Nanobody substitutions at a helical surface of Q9P4D8

The surface that this nanobody covered on its target, the protein with UniProt accession Q9P4D8, was mostly helical, with hydrophobic patches set among charged side chains. All structures and binding effects described here were computed, and none was tested by experiment.

Target sequence: MDFMKPETVLDLGNIRDALVRMEDTIIFNFIERSQFYASPSVYKVNQFPIPNFDGSFLDWLLSQHERIHSQVRRYDAPDEVPFFPNVLEKTFLPKINYPSVLASYADEINVNKEILKIYTSEIVPGIAAGSGEQEDNLGSCAMADIECLQSLSRRIHFGRFVAEAKFISEGDKIVDLIKKRDVEGIEALITNAEVEKRILDRLLEKGRAYGTDPTLKFTQHIQSKVKPEVIVKIYKDFVIPLTKKVEVDYLLRRLEDEEDDDATQKSGGYVDRFLSSGLY

Starting nanobody: QVQLVETGGGLVQPGGSLRLSCTASGFTFSDYMMNWVRQAPGKGLEWLSSIFNEGSTITYADSVKGRFTISRDNAKNTLYLQMNSLQPDDTAVYFCARIEYSSGMIEFDYWGQGTQVTVSS

Numbering runs sequentially along each chain and follows no antibody scheme. The starting design, which made most of its contacts through its third complementarity-determining region (CDR3), served as the first lead.

Met33Lys changed a CDR1 residue that had no steady contact with the target. Carrying it, the binder was predicted to bind about as well as the current lead, which was kept. The lysine lay against target Leu12 and Tyr280 and hydrogen-bonded to the backbone of Gly278. Losses elsewhere, including the salt bridge from binder Glu100 to target Lys166, may have offset these gains.

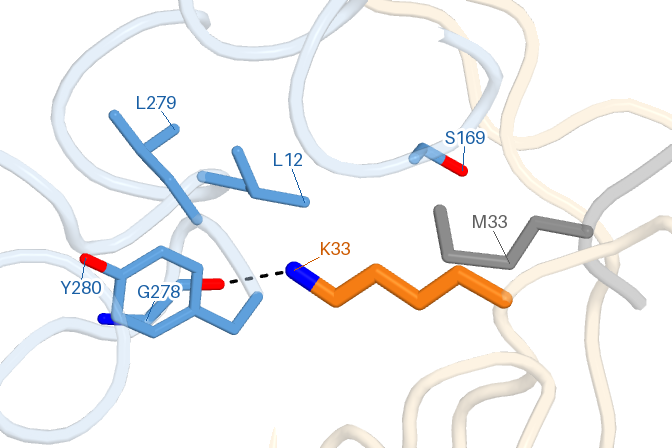
Met33Lys, with the old side chain gray, the new one orange, and target Leu12, Ser169, Gly278, Leu279 and Tyr280 blue. Each close-up shows one of several predicted models, with close polar atoms joined by dashes; some don't hold up in repeat predictions, and the text doesn't count them.

Ser102Phe replaced a CDR3 serine that hydrogen-bonded to target Lys166 and rested against Thr191 and Asn192. For this variant, the predicted strength of binding shrank. No reliable bound arrangement emerged, but phenylalanine lacks the hydroxyl and may have been too bulky beside that target loop.

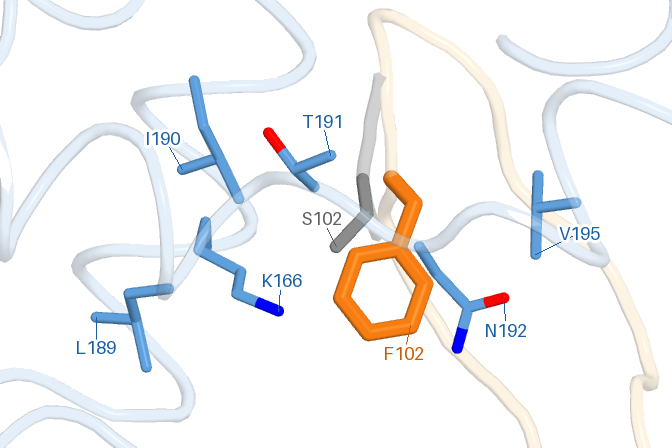
Ser102Phe, shown with target Lys166, Thr191, Asn192 and Val195.

Met33Asp put a short acidic side chain in place of the unengaged CDR1 methionine. With this substitution, affinity was expected to increase, and the variant became the current lead. Asp33 hydrogen-bonded to target Ser169, while the binder's framework Trp47 gained a hydrogen bond to target Asp17. A carboxylate accepts hydrogen bonds well, which probably suited the serine better than methionine or lysine did.

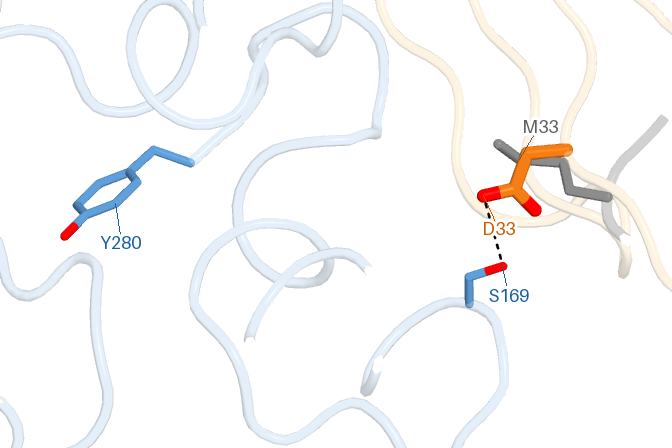
Met33Asp, shown with target Ser169 and Tyr280.

Ser103Ala removed a CDR3 hydroxyl that hydrogen-bonded to target Glu196, at a residue whose backbone also paired with that of target Ile190. The substitution was predicted to leave the binder holding the target far less tightly. The complex could not be modeled with confidence, but so small a change suggested that the bond to Glu196 helped anchor the loop.

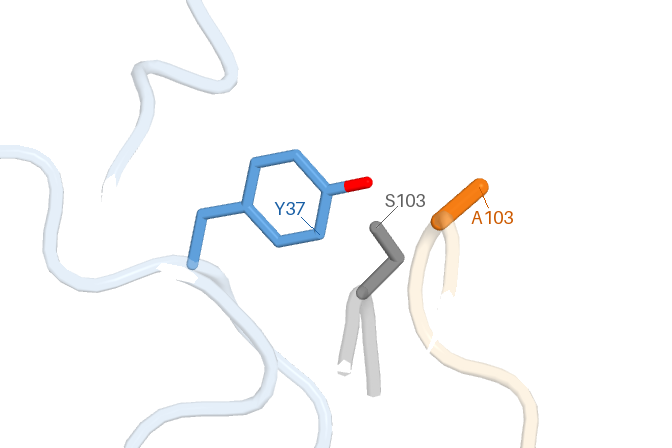
Ser103Ala and target Tyr37, with the old binder overlaid on the new pose.

Phe52Tyr/Gly104Tyr altered two loops. In CDR2, Phe52 touched target Leu12, Ile168 and Ser169; in CDR3, the Gly104 backbone hydrogen-bonded to target Arg155 and Glu247. Modeling suggested that the pair greatly loosened binding relative to the current lead, and it gave no dependable contacts. A ring may not have fitted where glycine sat, although this variant alone could not separate the two substitutions.

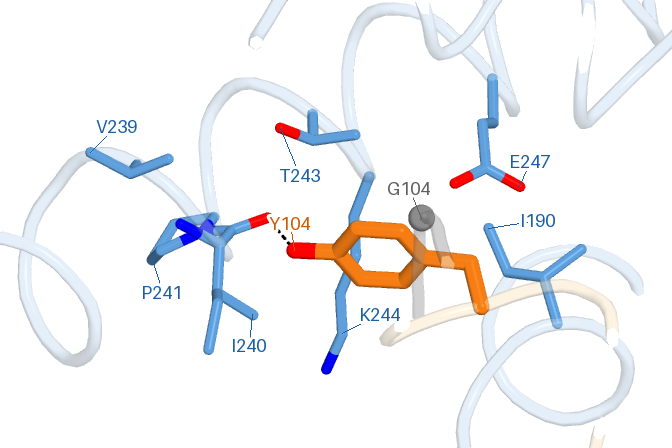
Gly104Tyr, shown with target Ile190, Ile240, Thr243, Lys244 and Glu247.

Glu107Gln neutralized a CDR3 residue that formed salt bridges with target Arg16 and Arg202 and touched Val195. Carrying it, the binder was predicted to bind far worse than the current lead. Its placement was uncertain, but glutamine nearly matches glutamate in size, so the missing charge was the likely cause.

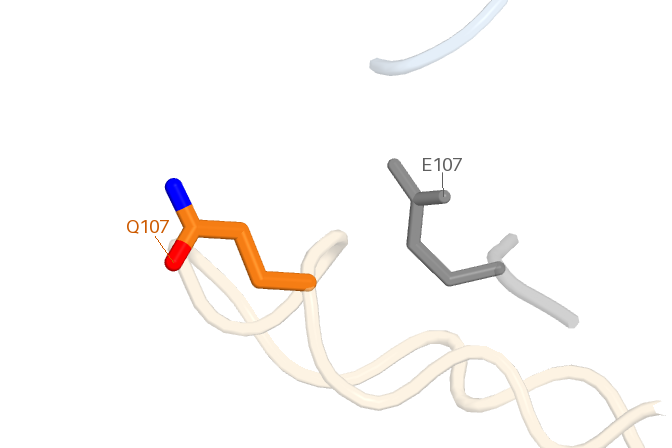
Glu107Gln, with the old binder overlaid on the new pose.

Asn53Ser/Met105Trp changed a CDR2 asparagine that hydrogen-bonded to the backbone of target Ser169 and a CDR3 methionine that lay against target Leu19 and Ile199. For this variant, the computed strength of binding grew substantially, and it became the current lead, retaining Asp33. Ser53 preserved the hydrogen bond, while Trp105 kept the methionine's partners and also reached target Val20 and Arg202. Fuller coverage of this largely hydrophobic patch was a plausible reason, though neither substitution was tried alone.

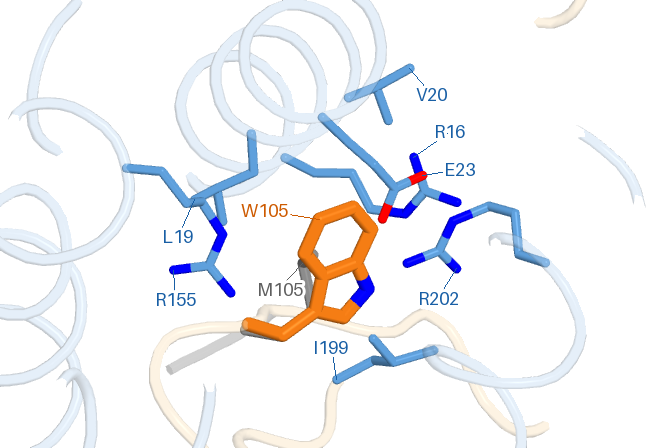
Met105Trp, shown with target Leu19, Val20, Ile199 and Arg202.

Ser53Asn/Phe108Gly restored the asparagine beside target Ser169 and removed a CDR3 ring that only grazed target Gly13 and Arg198. With both changes, affinity was expected to fall sharply. No convincing complex emerged, and the ring's light contacts did little to explain the loss. Glycine may have made the loop too flexible, and the reversion may also have contributed.

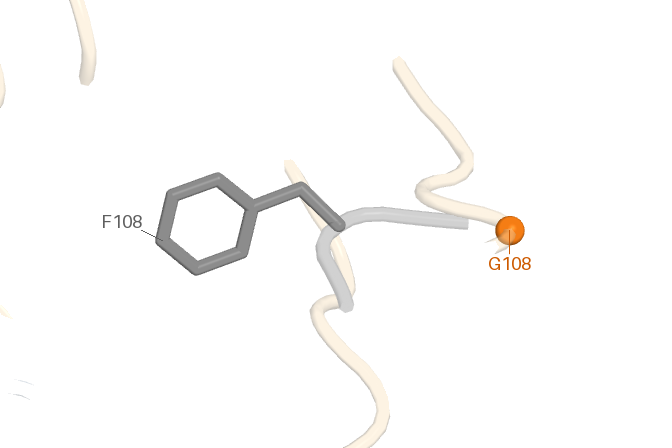
Phe108Gly, with the old binder overlaid on the new pose.

Phe52His replaced the CDR2 ring that now rested on target Leu12, Ala165, Ile168 and Ser169. In the prediction, this left the binder attached far less tightly. His52 kept only Ser169 among those partners, hydrogen-bonding to its backbone, and the binder shifted, bringing its Asp33 near the like-charged target Asp272. The smaller, more polar ring probably covered the hydrophobic patch poorly.

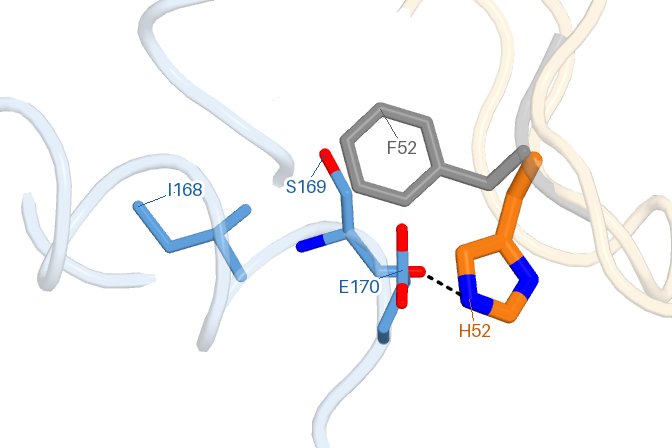
Phe52His and target Ile168, Ser169 and Glu170, with the old binder overlaid on the new pose.

Trp105Asp exchanged the CDR3 indole spanning target Leu19, Val20, Ile199 and Arg202 for a small acid. The modeled complex suggested much looser binding than with the current lead. Asp105 formed salt bridges with target Arg155 and Arg202, but lost Leu19 and Val20 and sat near the negative Glu23. The new charge pairs apparently could not make up for that repulsion and the lost packing.

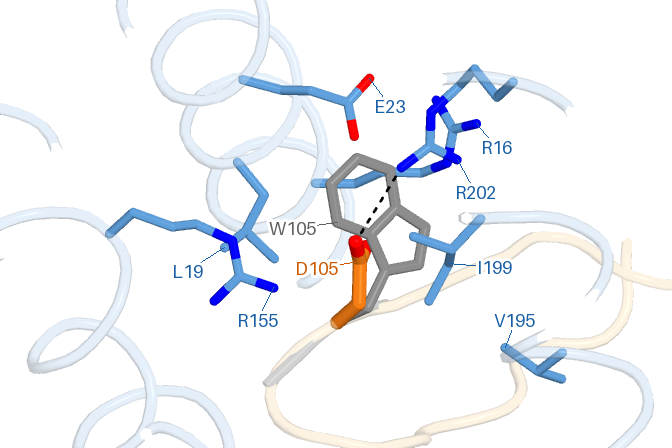
Trp105Asp, shown with target Leu19, Glu23, Arg155, Ile199 and Arg202.

Ser50Asn/Ser53Asn enlarged two CDR2 serines, the first touching target Leu12 and the second bonded to the backbone of target Ser169. Carrying both, the binder was predicted to bind far worse than the current lead, and it could not be placed reliably. Crowding near Leu12 was possible, but Ser53Asn had now appeared in two much weaker variants and could have shared responsibility.

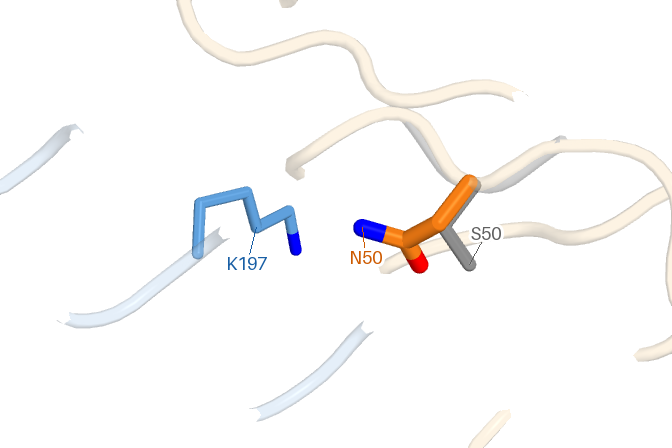
Ser50Asn and target Lys197, with the old binder overlaid on the new pose.

Phe52Tyr, this time alone, added a hydroxyl to the CDR2 ring lying on target Leu12, Ala165, Ile168 and Ser169. For this variant, the predicted strength of binding grew greatly, making it the current lead. Tyr52 kept those contacts and hydrogen-bonded to the backbone of target Leu10, while binder Ser50 gained a bond to the backbone of target Leu12. Unlike histidine, tyrosine added a polar contact without giving up the ring's packing, which probably explained the gain. This also pointed to Gly104Tyr as the problem in the earlier pair, although the lead had changed since then.

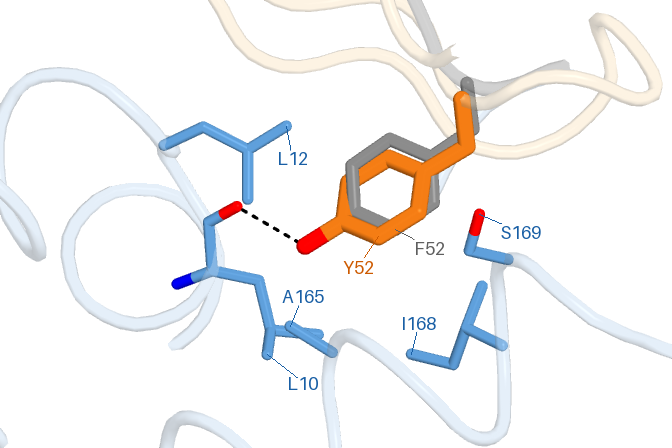
Phe52Tyr, shown with target Leu10, Leu12, Ala165, Ile168 and Ser169.

Ser53Tyr placed a ring at the neighboring CDR2 position, where serine hydrogen-bonded to the backbone of target Ser169. With this substitution, affinity was expected to decrease steeply. The bound geometry was unresolved, but tyrosine was probably too long to reproduce the serine's close approach.

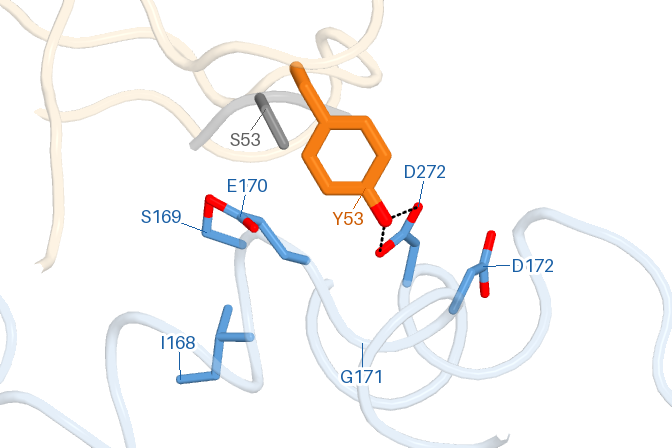
Ser53Tyr, shown with target Ile168, Ser169, Glu170 and Asp172.

Ser102Met/Ile106Trp enlarged two CDR3 residues. Ser102 touched target Thr191, Asn192 and Val195 and bonded to the Asn192 backbone, while binder Ile106 lay against target Ile15. The pair was predicted to leave the binder holding on far less tightly, with no trustworthy pose. Either side chain could have crowded the interface, and trouble at position 102 would agree with the result for Ser102Phe.

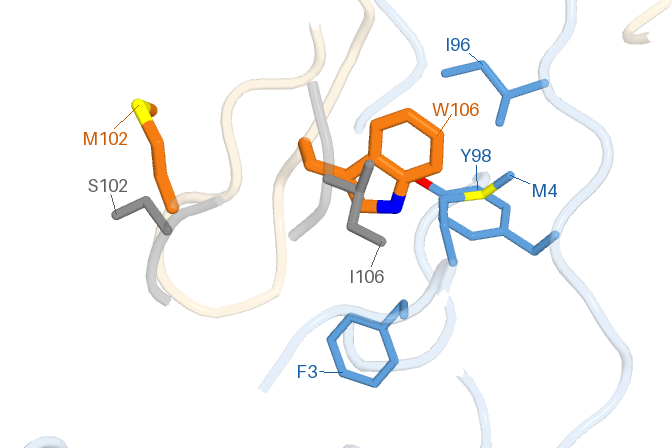
Ser102Met/Ile106Trp and target Phe3, Met4, Ile96 and Tyr98, with the old binder overlaid on the new pose.

The best design overall carried Met33Asp/Phe52Tyr/Asn53Ser/Met105Trp. It was predicted to bind far better than the starting nanobody, and its interface was modeled with confidence.

Final sequence: QVQLVETGGGLVQPGGSLRLSCTASGFTFSDYDMNWVRQAPGKGLEWLSSIYSEGSTITYADSVKGRFTISRDNAKNTLYLQMNSLQPDDTAVYFCARIEYSSGWIEFDYWGQGTQVTVSS

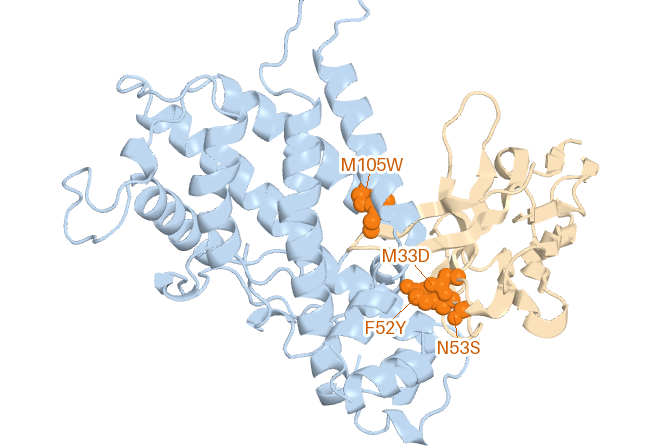
The whole final complex, with the target pale blue, the binder pale orange, and side chains that differ from the start as orange spheres.

Taken together, the predictions favored aromatic side chains on two hydrophobic patches: tyrosine at binder position 52, covering target Leu12, Ala165 and Ile168 while bonding to the Leu10 backbone, and tryptophan at 105, across target Leu19, Val20 and Ile199. The tryptophan's advantage over methionine was seen only alongside serine at 53. They also favored well-placed polar groups on the binder, with Asp33 and Ser53 meeting target Ser169, Ser103 meeting target Glu196, and a negative Glu107 pairing with target Arg16 and Arg202.

The predictions disfavored bulky rings at binder positions 53 and 102, histidine at 52, aspartate at 105, and loss of the hydroxyl at 103 or the charge at 107. Less directly, because the evidence came from paired substitutions, they supported keeping the binder's Ser50, Gly104, Ile106 and Phe108.